# Side-chain replacements in an antibody Fv against a phosphopantetheine-binding protein

The starting design was an antibody Fv that sat with its VH loops against a largely helical face of a phosphopantetheine-binding protein, or one domain of it, from Actinomycetes.

Target sequence: MTNTEAALTQAHTRVVGTLSEMIRRDVGALSADKRIVDDLGLDSTSILELLMKLEDEFGVEFDPDTFEPRHFETIGTLTEYVAGQAEEQD

Starting design: VH: QVQLQQSGPRLVRPSQTLSLTCAISGDSISKKLSFWSWIRQSPSRGLEWLGRTLSFVGGLNDYAVSVKSRITVNPDTSRNQFTLQLNSVTPEDTALYYCARQEFNEESGEVDPFDYWGQGTLVTVSS VL: QSALTQPASVSGSPGQSITISCTGTSSDVGDLKLVNWYQQHPDKAPKVLLYEVSKLSSGVSSRFSGSKSGNTASLTISGLQAEDQADYHCSSKGDDDPDVFGGGTKLTVL

Structure prediction before any mutation:
Amino acid sequence: MTNTEAALTQAHTRVVGTLSEMIRRDVGALSADKRIVDDLGLDSTSILELLMKLEDEFGVEFDPDTFEPRHFETIGTLTEYVAGQAEEQD
Amino acid sequence: QVQLQQSGPRLVRPSQTLSLTCAISGDSISKKLSFWSWIRQSPSRGLEWLGRTLSFVGGLNDYAVSVKSRITVNPDTSRNQFTLQLNSVTPEDTALYYCARQEFNEESGEVDPFDYWGQGTLVTVSS
Amino acid sequence: QSALTQPASVSGSPGQSITISCTGTSSDVGDLKLVNWYQQHPDKAPKVLLYEVSKLSSGVSSRFSGSKSGNTASLTISGLQAEDQADYHCSSKGDDDPDVFGGGTKLTVL
């Protein structure tokens, strides 16, 4: 496993853990392909809460200028965004 | 002090697009914990929430089910304002339109009520 | 019809207490979480009175109080005063929309 693959795997685990706690679903139901709005039913309030919890989890502050609509499409695309932000602010 | 100042045409013909602008002073549209909404009011339907943007999250928007197919709310961070576009209007869209702010309450995990409102814009849709 | 039902009008005399109800009428309203109450005087935007069912907004008189039982929230105004004559709106989180309003109640102070 490459360093980038390990970082993404660790980020995925932390993102799914945060989501599982927030929406009270088993981590096994929170695969990378799940759509945050369509499959998980999160509205913009829940997404904001999720982002704030992820900032705390990863010890970063997300920059609104770096967000794109695709980042909130699936758990996988959110994980890629969060992992990239954690690396840049390292 | 936060102030919301509305502008836009007050008469719109059926089938056209209703467009309104809400300019913000004393606050930032990009504020992390703020939602910026459009709400309308008519004698027959009362207050109706139409949509909102969370500018912090790349313009993440929620729209009321009743207008979802016709509405767009756009933040403009460079001008510290946001806009409403409501397509394909009919006389039933005649109403007093407000912009308004809500803040996310970190302690409760919920959004507070609308604390600042624009002055209102009466938009008439008529042939 | 509005997903939250309010009486169209209520009236009272100065010094009296009145109550305005707000009842969920459809599956879109849910269980009346986060009920807010707004006061609106003529030609003015609404102003927050209460949030989270019973919490007073800053600067609002304790003559205003709120409660909820089942699918009905209530706004009570005690010691009614002439300036309380206004429209009153409830709102709640809906199943689909984050904010759903009642139809509004016109309070007349006689």

Numbering is sequential along each chain, and binder residues are marked VH or VL. VH F35, L54 and F104 converged on target L48, while VH F56, V57 and L60 in CDR-H2 covered a hydrophobic patch including target I47, L51, P64, F67 and F72. VH R52 and D62 hydrogen-bonded to target S44, and VH K32 formed a salt bridge with target E55.

All structures were predicted, and the binding outcomes were computed from them rather than measured. Each trial modified the best design so far, called the template.

## Trial 1: VH L33I

VH L33I left predicted affinity essentially unchanged. Leucine in this CDR-H1 position had rested against target M52, whereas isoleucine only grazed target L48 and M52, suggesting that the original contact contributed little. The template was retained.

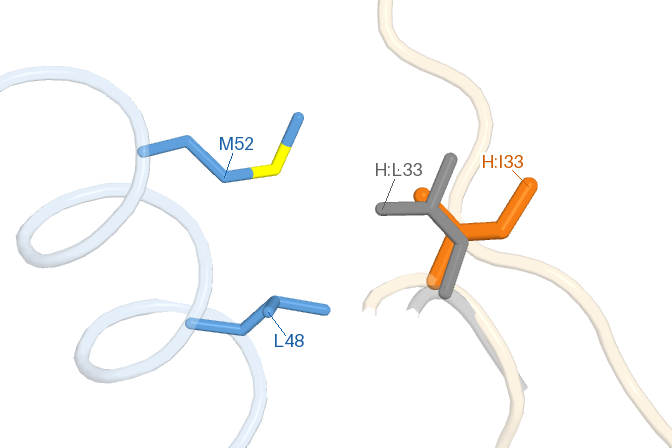
VH L33I beside target L48 and M52, with the old side chain in gray, the new one in orange and target residues in blue. Each close-up shows one of several predicted models, with close polar atoms joined by dashes; the text follows the consensus of the predictions, so the two can differ.

## Trial 2: VH F35H + L54M

VH F35H + L54M was predicted to weaken binding and was discarded. VH F35 had covered target S44, T45 and L48, with VH L54 also meeting target L48. The variant could not be placed reliably, so its contacts were unknown. Disrupted hydrophobic packing was a plausible cause, but neither replacement could be singled out.

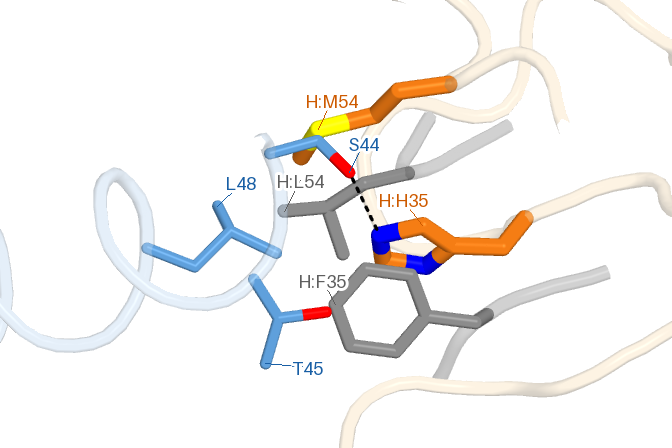
VH F35H + L54M with target S44, T45 and L48.

## Trial 3: VL D95V

VL D95V made no appreciable difference to predicted binding and was not kept. Neither aspartate nor valine at this CDR-L3 position engaged the target consistently, which may explain why removing the charge mattered little. Elsewhere, VH L33 lost its packing against target M52.

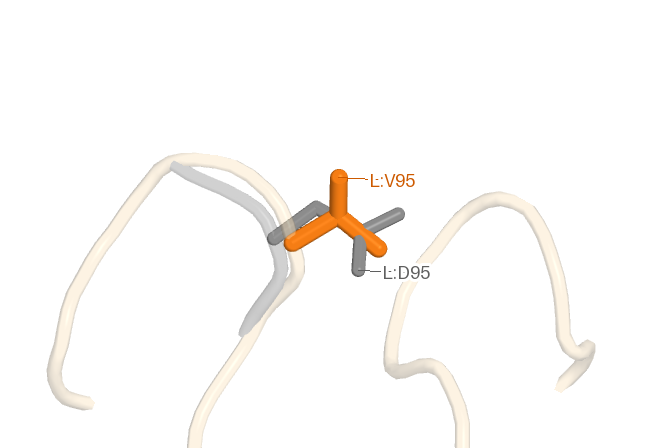
VL D95V, with no target residue near enough to draw.

## Trial 4: VH V111L

Predicted affinity increased with VH V111L, which entered the template. Both side chains lay against target T45, and the longer leucine may have filled the space between CDR-H3 and the helix more fully. The contacts alone did not explain the gain: VH R52 lost its hydrogen bond to target T45, and VH F104 its contact with target E49.

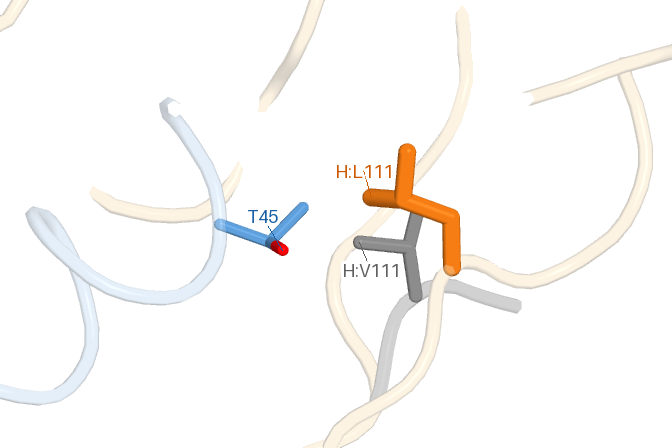
VH V111L beside target T45.

## Trial 5: VH G58A

The VH G58A variant was expected to bind about as well as the template. Glycine had only brushed target P69, while the added methyl group brought alanine against target F67. This small nonpolar contact gave no evident benefit, and glycine stayed.

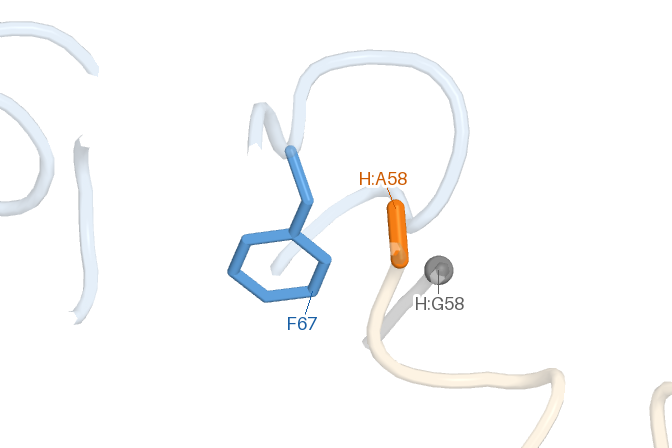
VH G58A beside target F67.

## Trial 6: VH F56Y

VH F56Y was predicted to strengthen binding and was carried forward. Phenylalanine had contacted target F62, P64 and F67; tyrosine kept the latter two and met target L48 instead of F62. VH R52 also gained a salt bridge with target D43, although VH D62 now lay against that same acidic residue, a potentially repulsive pairing. The gain may have reflected both the shifted ring packing and the new salt bridge.

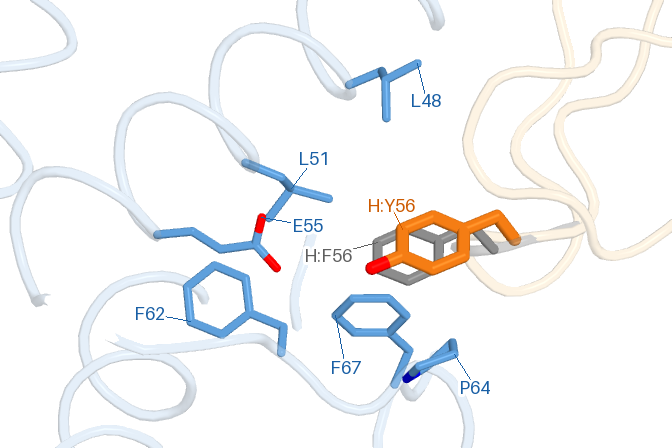
VH F56Y among target L48, L51, E55, F62, P64 and F67.

## Trial 7: VH V57L + P113G

With VH V57L + P113G, predicted affinity held steady and the template stood. VH V57 had touched target L51 and F72, whereas leucine met target I47, apparently trading one hydrophobic surface for another. VH position 113 had no persistent target contact as either proline or glycine.

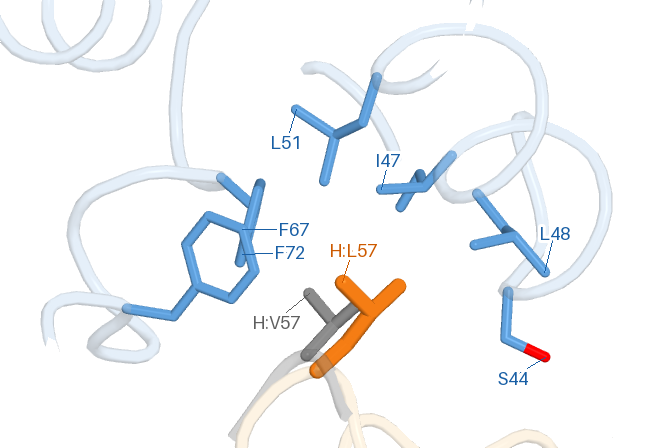
VH V57L with target I47, L51, F72 and their neighbours.

## Trial 8: VH F35R + R52Y

VH F35R + R52Y was expected to give a much weaker binder and was rejected. It removed both the ring covering target S44, T45 and L48 and the arginine that paired with target D43 and hydrogen-bonded to S44. No dependable binding arrangement emerged. Placing a charge near a hydrophobic surface and losing a salt bridge could each have been costly.

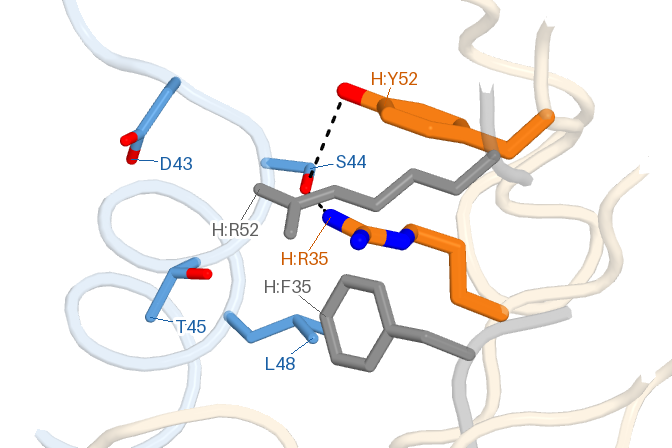
VH F35R + R52Y with target D43, S44, T45 and L48.

## Trial 9: VH F35Y

Predicted affinity decreased with VH F35Y, so phenylalanine remained. Tyrosine still lay over target S44 and T45 and added hydrogen bonding to S44, including its backbone, but lost target L48. The contacts of VH R52 and D62 with target D43 disappeared, while VH Y56 gained a hydrogen bond to target E55. The new hydrogen bonds apparently did not repay the lost packing and salt bridge.

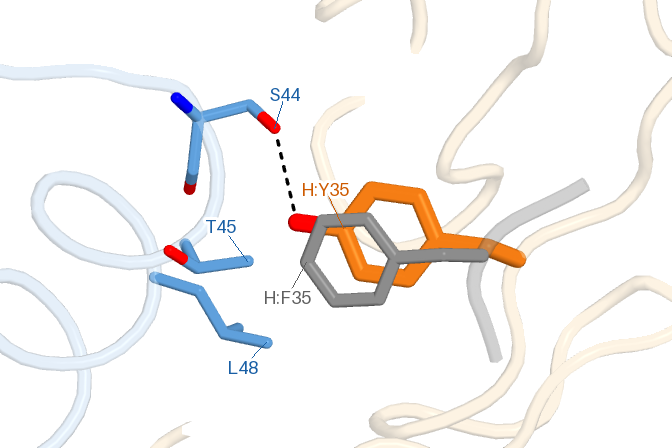
VH F35Y beside target S44, T45 and L48.

## Trial 10: VH L54H

VH L54H was predicted to weaken binding and was dropped. Histidine still met target L48, but its neighbours rearranged: VH V57 moved from target L51 to I47, VH L60 moved from target S44 to F72, and VH Y56 hydrogen-bonded to target E55. A flat, polar ring probably matched this surface less well than leucine did.

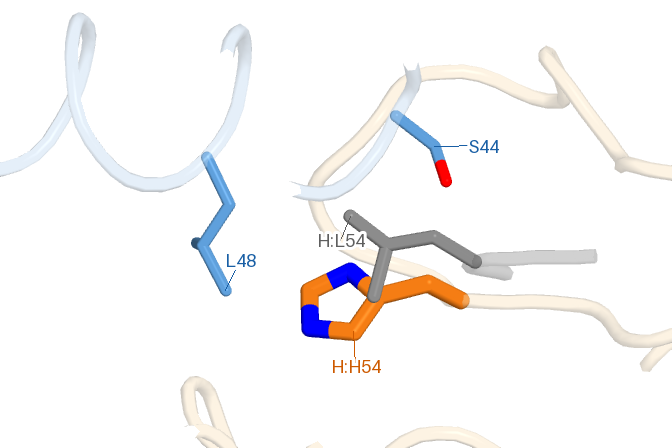
VH L54H beside target S44 and L48.

## Trial 11: VH E106T

VH E106T had little effect on predicted affinity and was not adopted. Glutamate and threonine both rested against target M52, suggesting that this CDR-H3 contact needed neither a negative charge nor a long side chain.

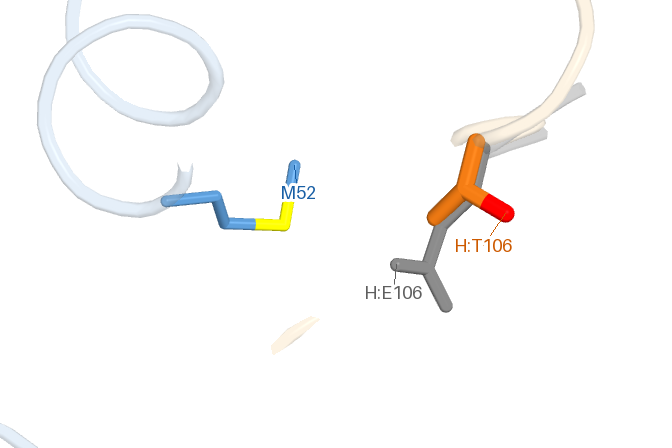
VH E106T beside target M52.

## Trial 12: VH L54I

The VH L54I variant was expected to be a weaker binder, and the template was unchanged. Isoleucine preserved the contact with target L48, while VH K32 lost packing against target M52. Because isoleucine is as large as leucine but branches nearer the backbone, the result suggested that shape mattered here as well as hydrophobicity.

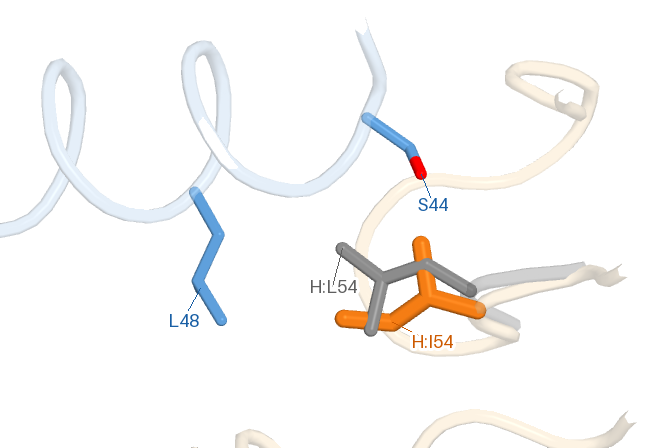
VH L54I beside target S44 and L48.

## Trial 13: VH V57L + G109A

VH V57L + G109A increased predicted affinity, and both replacements joined the template. VH L57 kept the valine's contact with target F72 and exchanged target L51 for I47. VH A109 reached target E49, where glycine had made no lasting contact, and VH K32 lost its packing on target M52. The neutral result of VH V57L + P113G hinted at a role for the alanine, but neither replacement was tested alone.

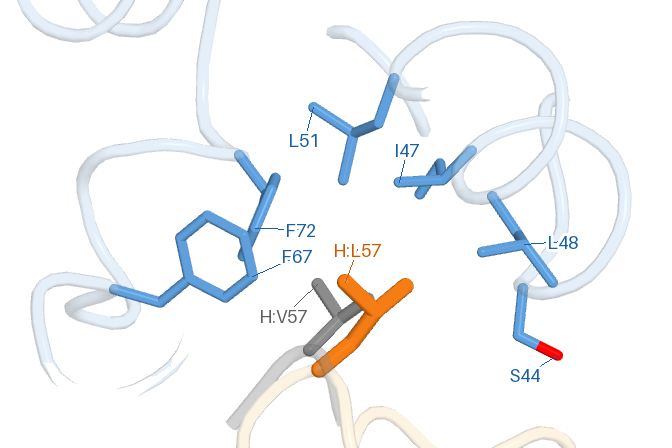
VH V57L among target S44, I47, L48, L51, F67 and F72.

## Trial 14: VH S30N + P113G

Predicted binding was about the same after VH S30N + P113G, and neither replacement was kept. These positions had no stable target contact before or after. VH Y56 lost its contact with target L48 without evident cost.

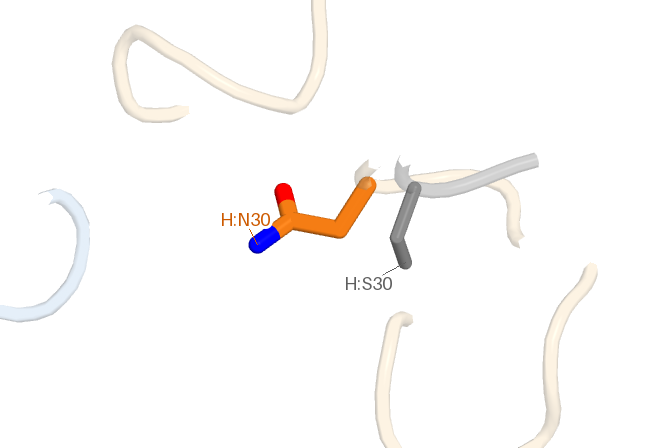
VH S30N, with no target residue near enough to draw.

## Trial 15: VH L33Q + Y56H

Predicted affinity decreased sharply with VH L33Q + Y56H, which was discarded. Glutamine, like leucine, only skimmed target L48 and M52. Histidine retained target P64 and F67 but lost L48. Its smaller, more polar ring may have covered the patch poorly, although the replacements were not separated and the same contact had been lost harmlessly in trial 14.

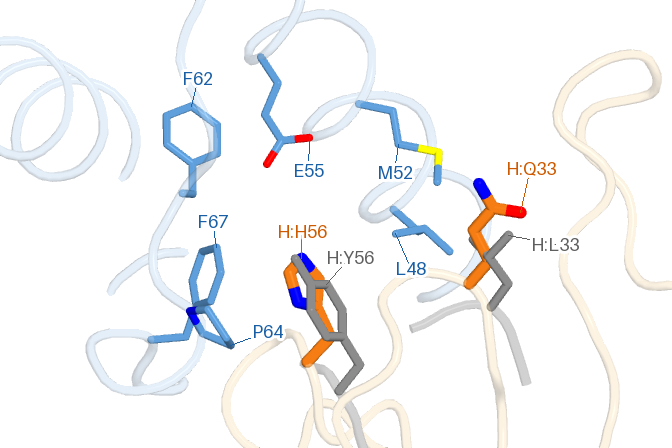
VH L33Q + Y56H with target L48, M52, P64, F67 and their neighbours.

## Trial 16: VH L60Y

VH L60Y was predicted to weaken binding, so leucine stayed. Tyrosine kept the leucine's contact with target I47 and extended to target V37 and S44, while VH Y56 gained a hydrogen bond to target E55. These added contacts did not explain the decrease; the bulkier ring may have fitted awkwardly.

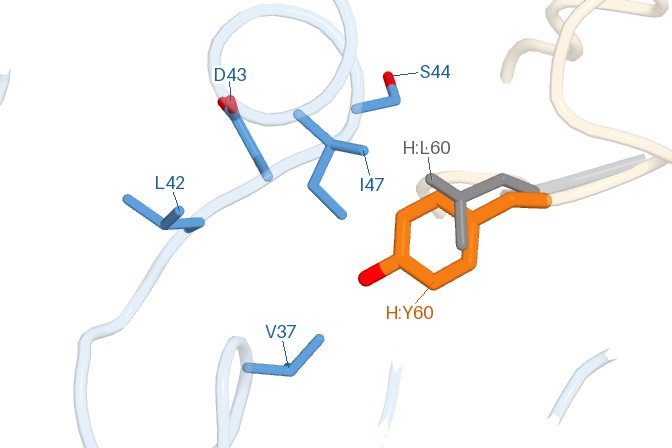
VH L60Y with target V37, L42, D43, S44 and I47.

## Trial 17: VH G58A

Repeated on the newer template, VH G58A again left predicted affinity about level and was not retained. Here neither glycine nor alanine engaged the target consistently, and VH F104 lost its contact with target M52.

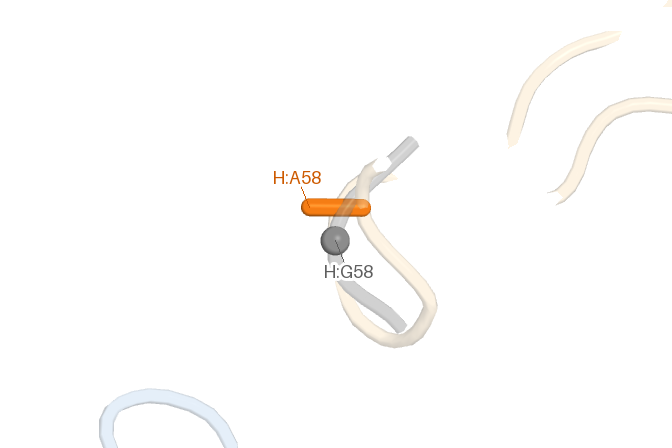
VH G58A, with no target residue near enough to draw.

## VH F56Y + V57L + G109A + V111L

The best design was the template from trial 13, carrying VH F56Y + V57L + G109A + V111L. It was expected to be a much stronger binder than the starting design, although its interface was modelled with only moderate confidence.

Final design: VH: QVQLQQSGPRLVRPSQTLSLTCAISGDSISKKLSFWSWIRQSPSRGLEWLGRTLSYLGGLNDYAVSVKSRITVNPDTSRNQFTLQLNSVTPEDTALYYCARQEFNEESAELDPFDYWGQGTLVTVSS VL: QSALTQPASVSGSPGQSITISCTGTSSDVGDLKLVNWYQQHPDKAPKVLLYEVSKLSSGVSSRFSGSKSGNTASLTISGLQAEDQADYHCSSKGDDDPDVFGGGTKLTVL

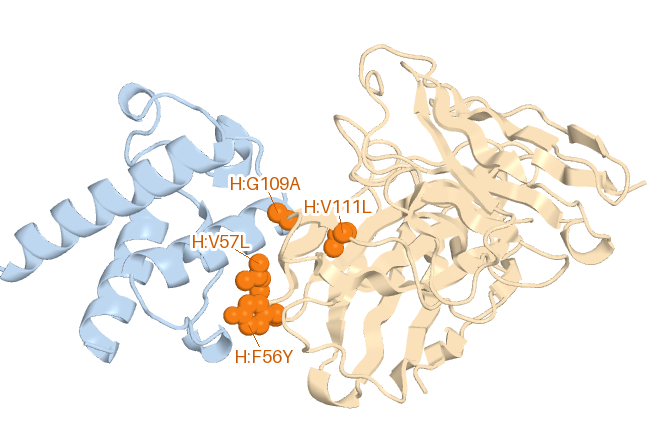
The final complex, with the target in pale blue, the binder in pale orange and side chains that differ from the start as orange spheres.

The predictions favored a closely fitted hydrophobic VH surface around target L48, with phenylalanine at VH 35, leucine at VH 54 and tyrosine at VH 56, the last also covering target P64 and F67. They preferred leucine at VH 60 against target I47 and at VH 111 against target T45. VH L57, on target I47 and F72, was favored jointly with VH A109, on target E49. VH F104 added packing, VH D62 hydrogen-bonded to target S44, and VH K32 and R52 paired with target E55 and D43, although none of these was replaced alone.

The predictions disfavored a hydroxyl at VH 35, a polar ring or altered branching at VH 54, and tyrosine at VH 60. The largest predicted losses came from VH F35R + R52Y and VH L33Q + Y56H, both of which put a charged or more polar side chain in place of a central aromatic ring. Extra hydrogen bonds or contacts did not by themselves signal stronger predicted binding.